Researcher: A tryptophan sits on a strand of our target, small ribosomal subunit protein bS6, among both hydrophobic and charged side chains. The target sequence is MNRAYEMMVIIDTDVADADNKVIVDRVEALINDAGGELTKTDRWGRRKFAYLINHKAEGYYVVFDFTADPAKLEPMERYLRLHDDVVRHKIFRLPDAEAERRTLAAVAADD

The starting minibinder, with three helices, is RITPDEAARLVDVWLAFFEARGEGIDIYELLDRVDRRPSRSSPAEKEAAEAFRLFRAYRRARQ

This is the structural model for those sequences.
């Protein structure tokens, strides 16, 4: 069954034509293939790392809010793990109470 | 009130913790464990849990 997730992705900003749009679009497609839905893309922009990572001083930080079938997430994890421009990524499942809070906050913001 | 730069630093802290452990406990399970049994939690676990808690607060404020 589908569960609520968030995912932090940090993308290399030193690649001239590797923009975050390509990765963001692919993440959405992979979430849809996992029977899920991307509900929010929270772009933080370019931020300096607390310490150098692979000799890099900054990355592009983005958080994805989504739902998906946990049994179908491996292709997305593999895509991000193998992608040369993805510096870090971490998927985490929300407890039911936090998932409900996320849904209620989205509704309240429109009213 | 934290800034986007400070929030990114918090992300770096909790990501580094989970990357160093490899396979491990779920993030929310870590929060729960640190809250229930702080005396059995390492300083690194407490630091990661605090960073994630502040990260959560930051994300909620952006709604």
């Amino acid at each position: 069954m589908n569960r609520a997730y968030e995912m932090m992705v940090i993308i290399d900003t030193d690649v001239a034509d590797a923009d975050n749009k390509v990765i963001v679009d692919r993440v959405e497609a992979l979430i849809n293939d996992a029977g899920g839905e991307l509900t929010k893309t929270d772009r933080w922009g370019r931020r300096k790392f607390a310490y150098l990572i692979n000799h890099k001083a900054e990355g592009y930080y983005v958080v994805f809010d989504f739902t998906a079938d946990p049994a179908k997430l491996e292709p997305m994890e593999r895509y991000l793990r193998l992608h040369d421009d993805v510096v870090r990524h971490k998927i985490f499942r929300l407890p039911d109470a936090e998932a409900e809070r996320r849904t209620l906050a989205a509704v309240a913001a429109d009213d | 009130r934290i800034t986007p730069d400070e929030a990114a630093r918090l992300v770096d802290v909790w990501l580094a913790f989970f990357e160093a452990r490899g396979e491990g406990i779920d993030i929310y399970e870590l929060l729960d464990r640190v809250d229930r049994r702080p005396s059995r939690s390492s300083p690194a676990e407490k630091e990661a849990a605090e960073a994630f808690r502040l990260f959560r607060a930051y994300r909620r404020a952006r709604q």

Modeller: That is Trp44, which the binder's first and third helices both touch. Every structure and binding effect here is computed, and none is measured.

Researcher: In the first helix, the binder's Leu15 lies against the target's Arg88 and Lys90. What does Leu15Asp do?

Modeller: It comes out far behind in the prediction. Aspartate forms salt bridges with both residues but stops packing against Lys90, and the binder's Asp12 loses its bridge to Arg88. The long stems of these basic side chains probably want a hydrophobic neighbor more than another charge.

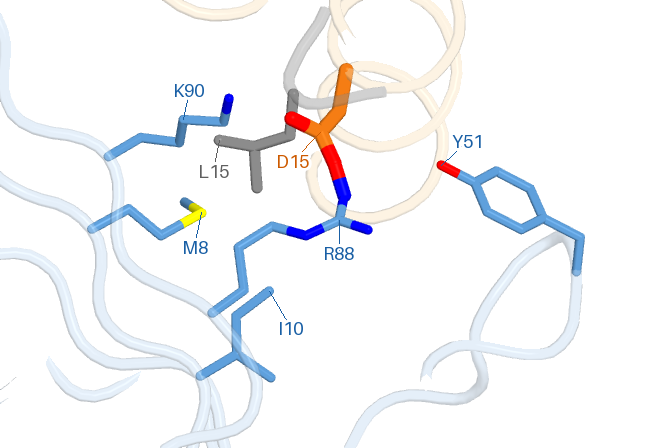
Leu15Asp near the target's Arg88 and Lys90, with the old side chain gray, the new one orange and target residues blue. Throughout, dashed lines are the polar contacts of just the one model drawn; the description keeps to bonds found in a majority of the models.

Researcher: In the third helix, Arg59 bridges to the target's Glu6, Asp42 and Asp65, touches Val63 and sits near Lys40. How does Arg59Glu fare?

Modeller: The calculation strongly disfavors it and cannot place the binder reliably. A negative charge facing that acidic cluster likely turns attraction into repulsion.

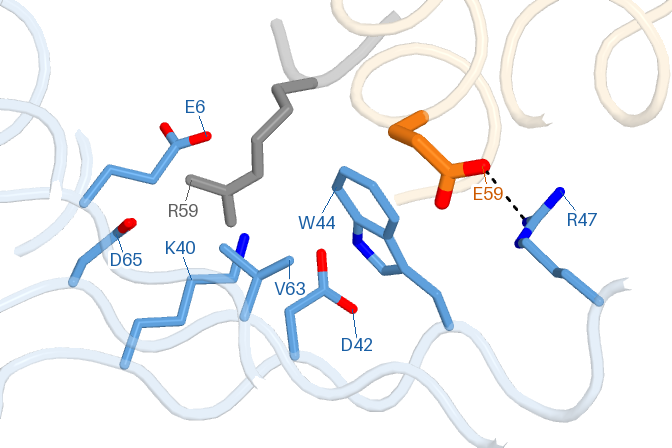
Arg59Glu with the target's Glu6, Asp42 and Asp65.

Researcher: The binder's Arg9 hydrogen-bonds to the backbone of the target's Lys48 and touches Ala50. What about Arg9Phe?

Modeller: That variant falls far behind, with no dependable model of the complex. Phenylalanine cannot donate the hydrogen bond, and its ring may fit poorly beside this loop.

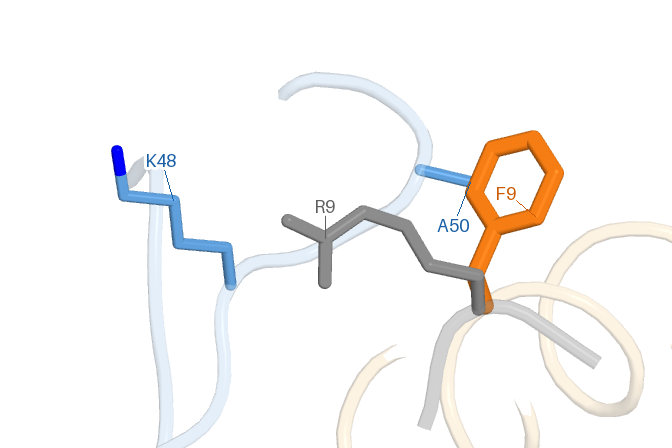
Arg9Phe beside the target's Lys48 and Ala50.

Researcher: Consider Arg9Gln + Ser39Gly + Arg60Glu + Arg62Asn. Besides Arg9's loop contacts, Arg60 bridges to the target's Glu98 and touches Arg101, and Arg62 bridges to Asp42. Ser39 has no steady contact.

Modeller: The set is disfavored by the calculation. Gln9 keeps Ala50 but loses the hydrogen bond, Glu60 puts like charge near Glu98, and Asn62 only grazes Lys40. The lost polar pairings could explain it, but no single mutation can be blamed.

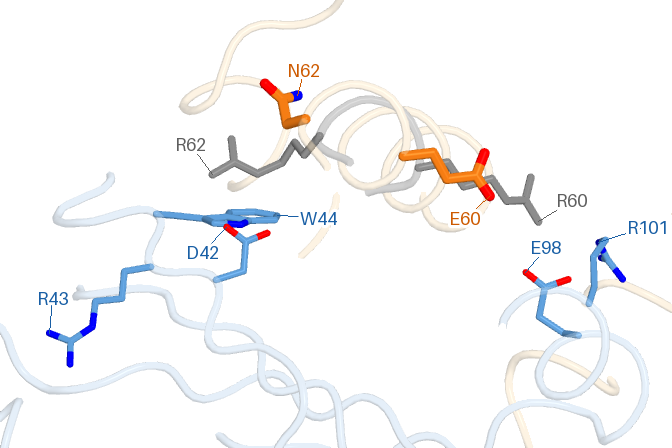
Arg60Glu + Arg62Asn near the target's Asp42, Glu98 and Arg101.

Researcher: Asp26, in a binder loop, has no steady contact either. Does Asp26Asn matter?

Modeller: It comes out behind. Asn26 brushes the target's Arg93, while the binder's Trp14 loses Lys90 and its Arg56 loses the bridge to Glu6. Perhaps the negative charge helps position the loop.

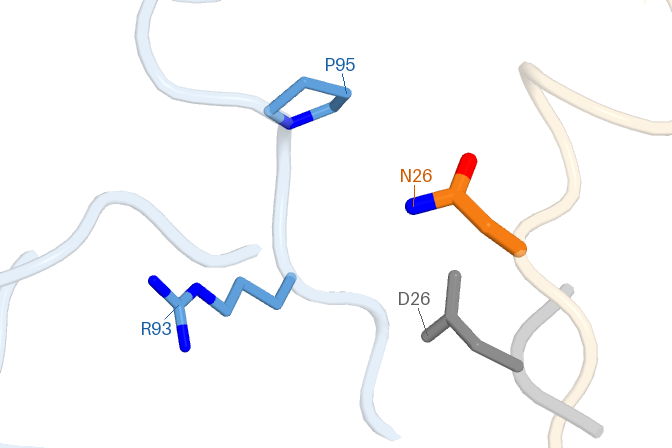
Asp26Asn near the target's Arg93 and Pro95.

Researcher: And Asp26Gln, a longer amide at the same spot?

Modeller: The prediction puts it behind too. Glutamine finds no steady partner, so contacts do not explain the result, though both amides remove the charge.

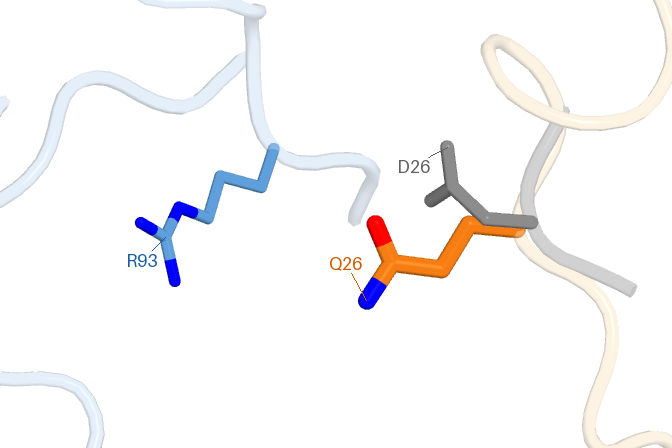
Asp26Gln near the target's Arg93.

Researcher: Take Asp26Pro + Phe52Trp + Arg60Leu + Arg62Asn. Phe52 rests against the target's Phe92, and the arginines pair with Glu98 and Asp42.

Modeller: This is heavily disfavored, and the binder's placement becomes uncertain. Lost salt bridges, a bulkier ring or a stiffer loop could each contribute.

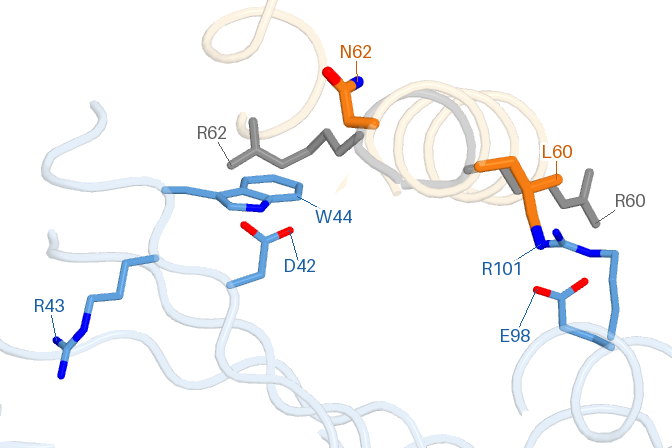
Arg62Asn + Arg60Leu with the target's Asp42, Glu98 and Arg101.

Researcher: What happens with Arg59His, where arginine meets the target's acidic cluster?

Modeller: It trails by a wide margin, with no reliable bound arrangement. Histidine is shorter and mostly neutral, so with glutamate's result it suggests a need for a long, positive side chain.

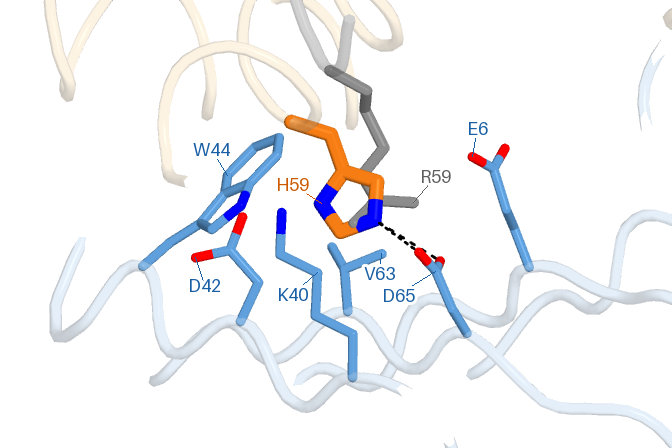
Arg59His facing the target's Glu6, Asp42 and Asp65.

Researcher: Pro4, early in the first helix, touches the target's Arg47. How about Pro4Ile?

Modeller: It comes out ahead in the prediction and becomes the current lead. Isoleucine keeps Arg47 and reaches Trp44, which the binder's Ala8 now touches too. Fuller hydrophobic cover of that ring is the likely benefit.

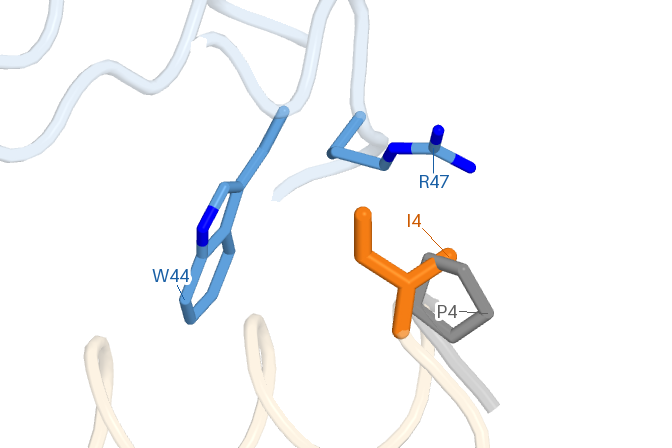
Pro4Ile with the target's Trp44 and Arg47.

Researcher: On that lead, consider Leu15Thr + Glu19Lys + Arg59Ser + Arg60Gln. Leu15 and Glu19 both meet the target's Arg88, and the arginines pair with the acidic cluster and Glu98.

Modeller: The calculation disfavors it sharply and gives no trustworthy complex. Losing Arg59 might suffice, but Lys19 would also bring positive charge toward Arg88, and the effects cannot be separated.

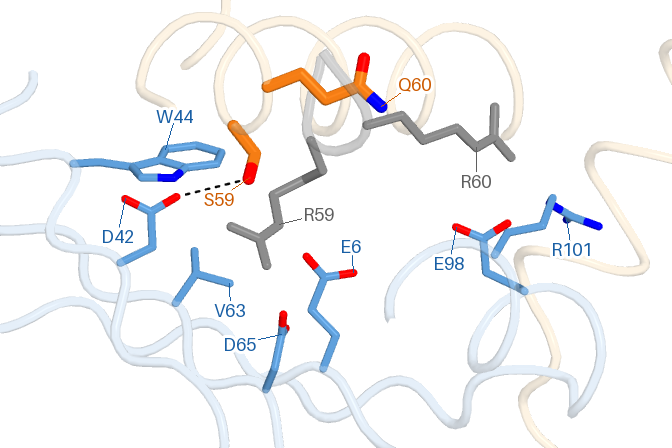
Arg59Ser + Arg60Gln with the target's Glu6, Asp42, Asp65 and Glu98.

Researcher: Tyr28, in the second helix, lies against the target's Leu94 and Pro95. What does Tyr28Arg give?

Modeller: It lands far behind the current lead, without a convincing docked structure. A flexible, charged side chain probably cannot replace a flat ring on this nonpolar patch.

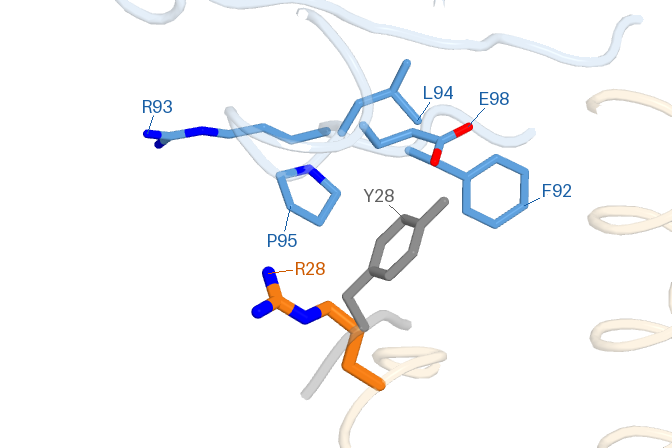
Tyr28Arg near the target's Phe92, Leu94 and Pro95.

Researcher: Now Phe18Leu + Ile27Pro + Phe55Tyr + Arg62Asn. Phe18 skims the target's Lys90, Ile27 touches Lys90 and Phe92, Phe55 touches Met8, Trp44 and Phe92, and Arg62 bridges to Asp42.

Modeller: The calculation favors this variant, making it the current lead. Tyr55 keeps Met8 and Trp44, leaves Phe92 and hydrogen-bonds to Glu6. Pro27 stays on Phe92, now joined by Tyr28, and Leu18 still skims Lys90. Asn62 and the binder's Ile25 make backbone hydrogen bonds with Lys40 and Lys90, respectively. These gains may outweigh the salt bridges lost by Arg62 and Asp12, but the credit belongs to the whole set.

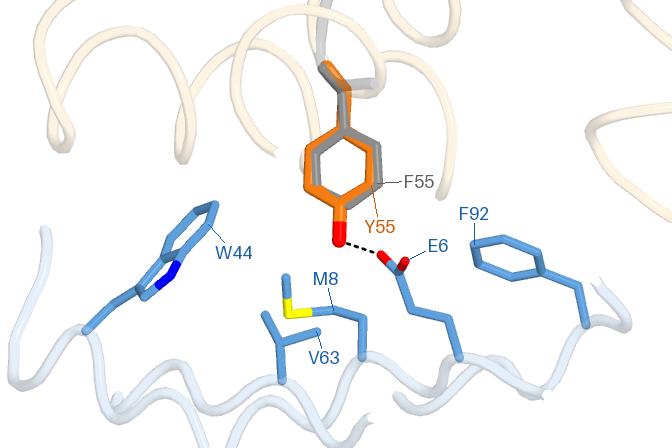
Phe55Tyr with the target's Glu6, Met8, Trp44 and Phe92.

Researcher: The binder's Ser41 is in a loop with no steady target contact. What about Ser41His?

Modeller: It comes out about level, so the lead stands. Histidine also makes no steady contact, which probably explains the tolerance, although Asn62 loses its bond to the target's Lys40.

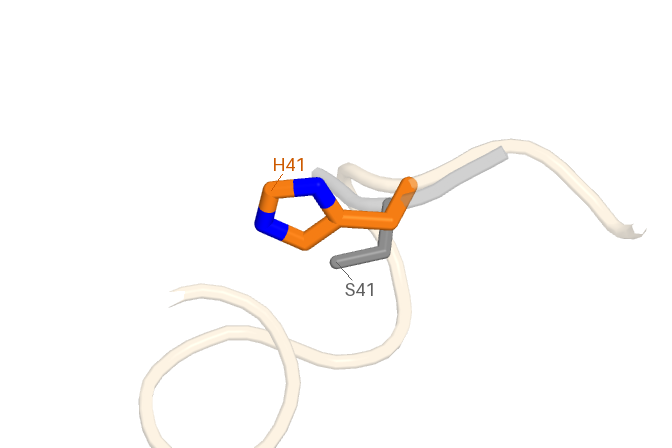
Ser41His, with no target residue close enough to draw.

Researcher: Take Ile2Val + Val11Ile + Asp26Gln + Arg56Lys. Ile2 has no steady partner, Val11 touches the target's Met8, Trp44 and Tyr61, Asp26 now touches Phe92, and Arg56 bridges to Glu6 and Glu98.

Modeller: Together they come out behind. Ile11 keeps valine's partners, but Lys56 loses its bridges, Gln26 makes only glancing contact, and Ile25 loses its bond to Lys90. Positions 26 and 56 are plausible causes, and Asp26Gln alone is disfavored in the starting design.

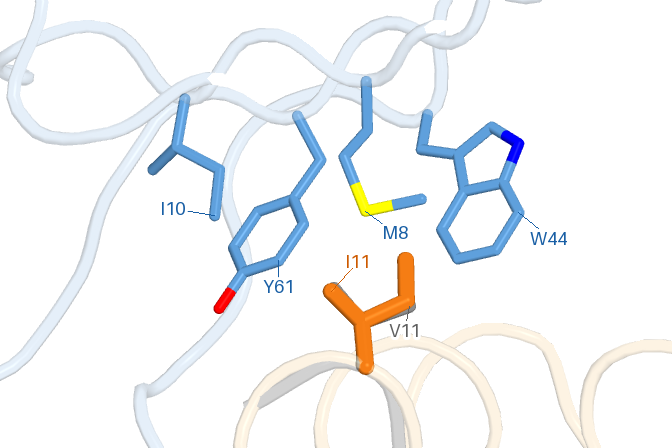
Val11Ile with the target's Met8, Trp44 and Tyr61.

Researcher: How does Leu15Val do, given leucine's contact with the target's Arg88 and Lys90?

Modeller: It is disfavored by the calculation. Valine hardly reaches either residue, although the binder's Leu18 now meets Lys90. Length seems to matter along with hydrophobicity, and valine also suits helices less well.

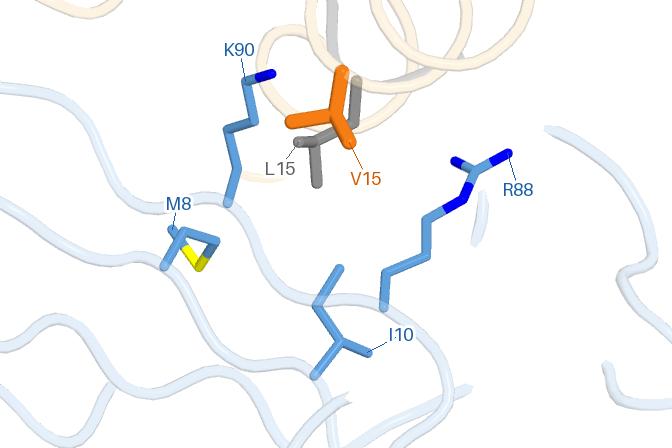
Leu15Val near the target's Arg88 and Lys90.

Researcher: The binder's Ile25 has that backbone hydrogen bond with the target's Lys90. What about Ile25Val?

Modeller: The prediction is essentially unchanged, and Ile25 stays. Valine keeps the bond, which presumably depends little on the side chain.

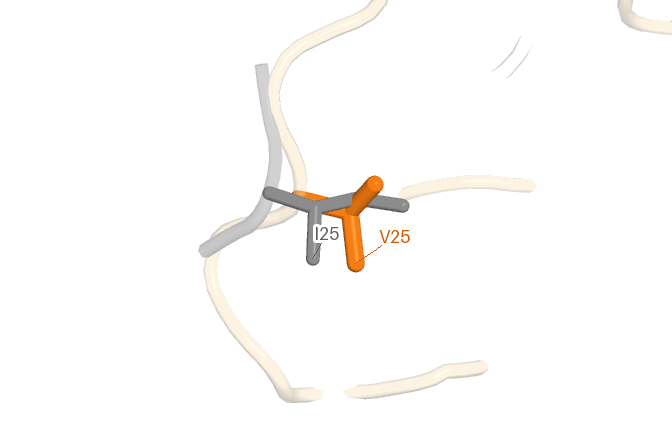
Ile25Val, with no target residue near enough to be shown.

Researcher: Tyr28 now covers the target's Phe92, Leu94 and Pro95. How does Tyr28Leu compare?

Modeller: It comes out behind the current lead. Leucine keeps Phe92 and Pro95 but misses Leu94, and the binder's Arg60 loses its bridge to Glu98. Taken with the arginine variant, this suggests a broad aromatic ring fits best.

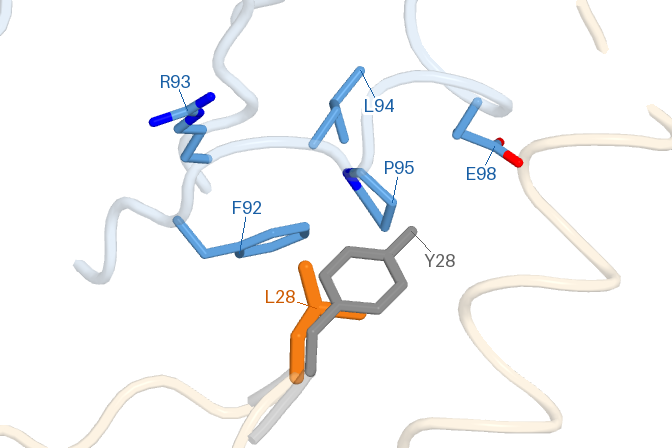
Tyr28Leu with the target's Phe92, Leu94 and Pro95.

Researcher: Consider Ile4Glu + Asp5Glu + Leu15Thr + Ala16Met. Ile4 touches the target's Trp44 and Arg47, Asp5 bridges to Arg47, Leu15 meets Arg88 and Lys90, and Ala16 touches Tyr51.

Modeller: The variant is strongly disfavored. Glu4 bridges to Arg47 but brings like charge near Asp42, and Glu5 scarcely reaches Arg47. Thr15 and Met16 keep their partners, while the binder's Val11 loses Tyr61 and Tyr55 loses Met8. Polar replacements at 4 and 15 may loosen the hydrophobic contact, though neither is isolated.

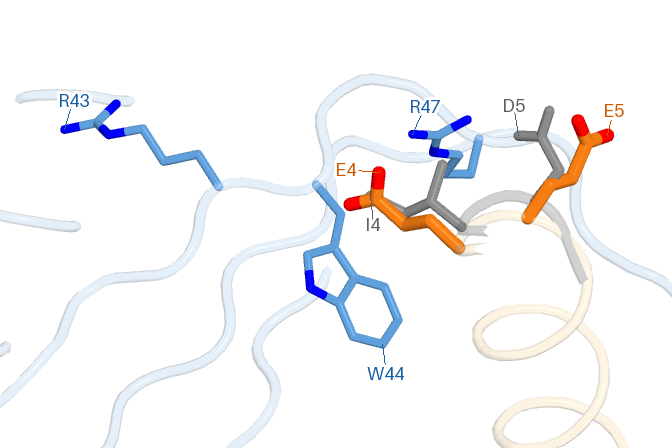
Ile4Glu + Asp5Glu near the target's Trp44 and Arg47.

Researcher: The binder's Ala8 nestles among the target's Trp44, Arg47 and Tyr61. What does Ala8Leu do?

Modeller: It drops far behind in the prediction, and no reliable complex emerges. There is probably no room for a leucine there.

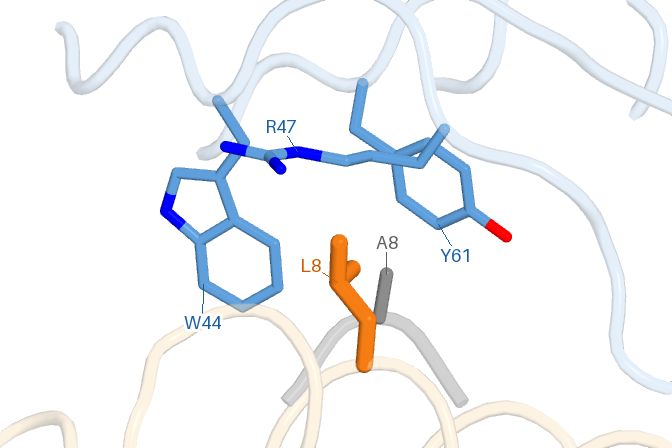
Ala8Leu among the target's Trp44, Arg47 and Tyr61.

Researcher: Which design is best overall?

Modeller: The one carrying Pro4Ile + Phe18Leu + Ile27Pro + Phe55Tyr + Arg62Asn comes out ahead of the start, with a confidently predicted interface. Its sequence is RITIDEAARLVDVWLAFLEARGEGIDPYELLDRVDRRPSRSSPAEKEAAEAFRLYRAYRRANQ

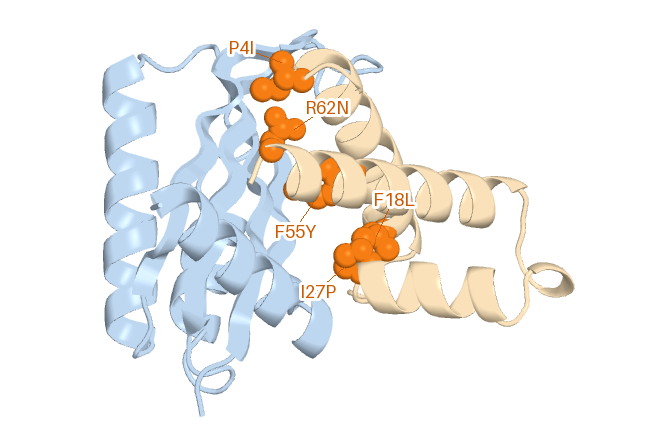
The final complex, with the target pale blue, the binder pale orange and side chains that differ from the start as orange spheres.

Researcher: So what does this target want from a binder?

Modeller: The predictions favor close hydrophobic cover of the target's Trp44, Met8 and Tyr61, supplied by the binder's Ile4, a small Ala8, Val11 and Tyr55, whose hydroxyl can also reach Glu6. They favor a leucine at 15 against the stems of Arg88 and Lys90, and an aromatic at 28 over Phe92, Leu94 and Pro95. Arginine at 59 is strongly preferred opposite Glu6, Asp42 and Asp65. Arg56 and Arg60 add salt bridges, though their importance is judged only from combined mutations.

The calculations argue against bulk at 8, charge or shortening at 15, arginine or leucine at 28, and an acidic or mostly neutral residue at 59. They also disfavor phenylalanine at 9 and amides in place of Asp26. A new salt bridge does not appear to make up for lost hydrophobic packing.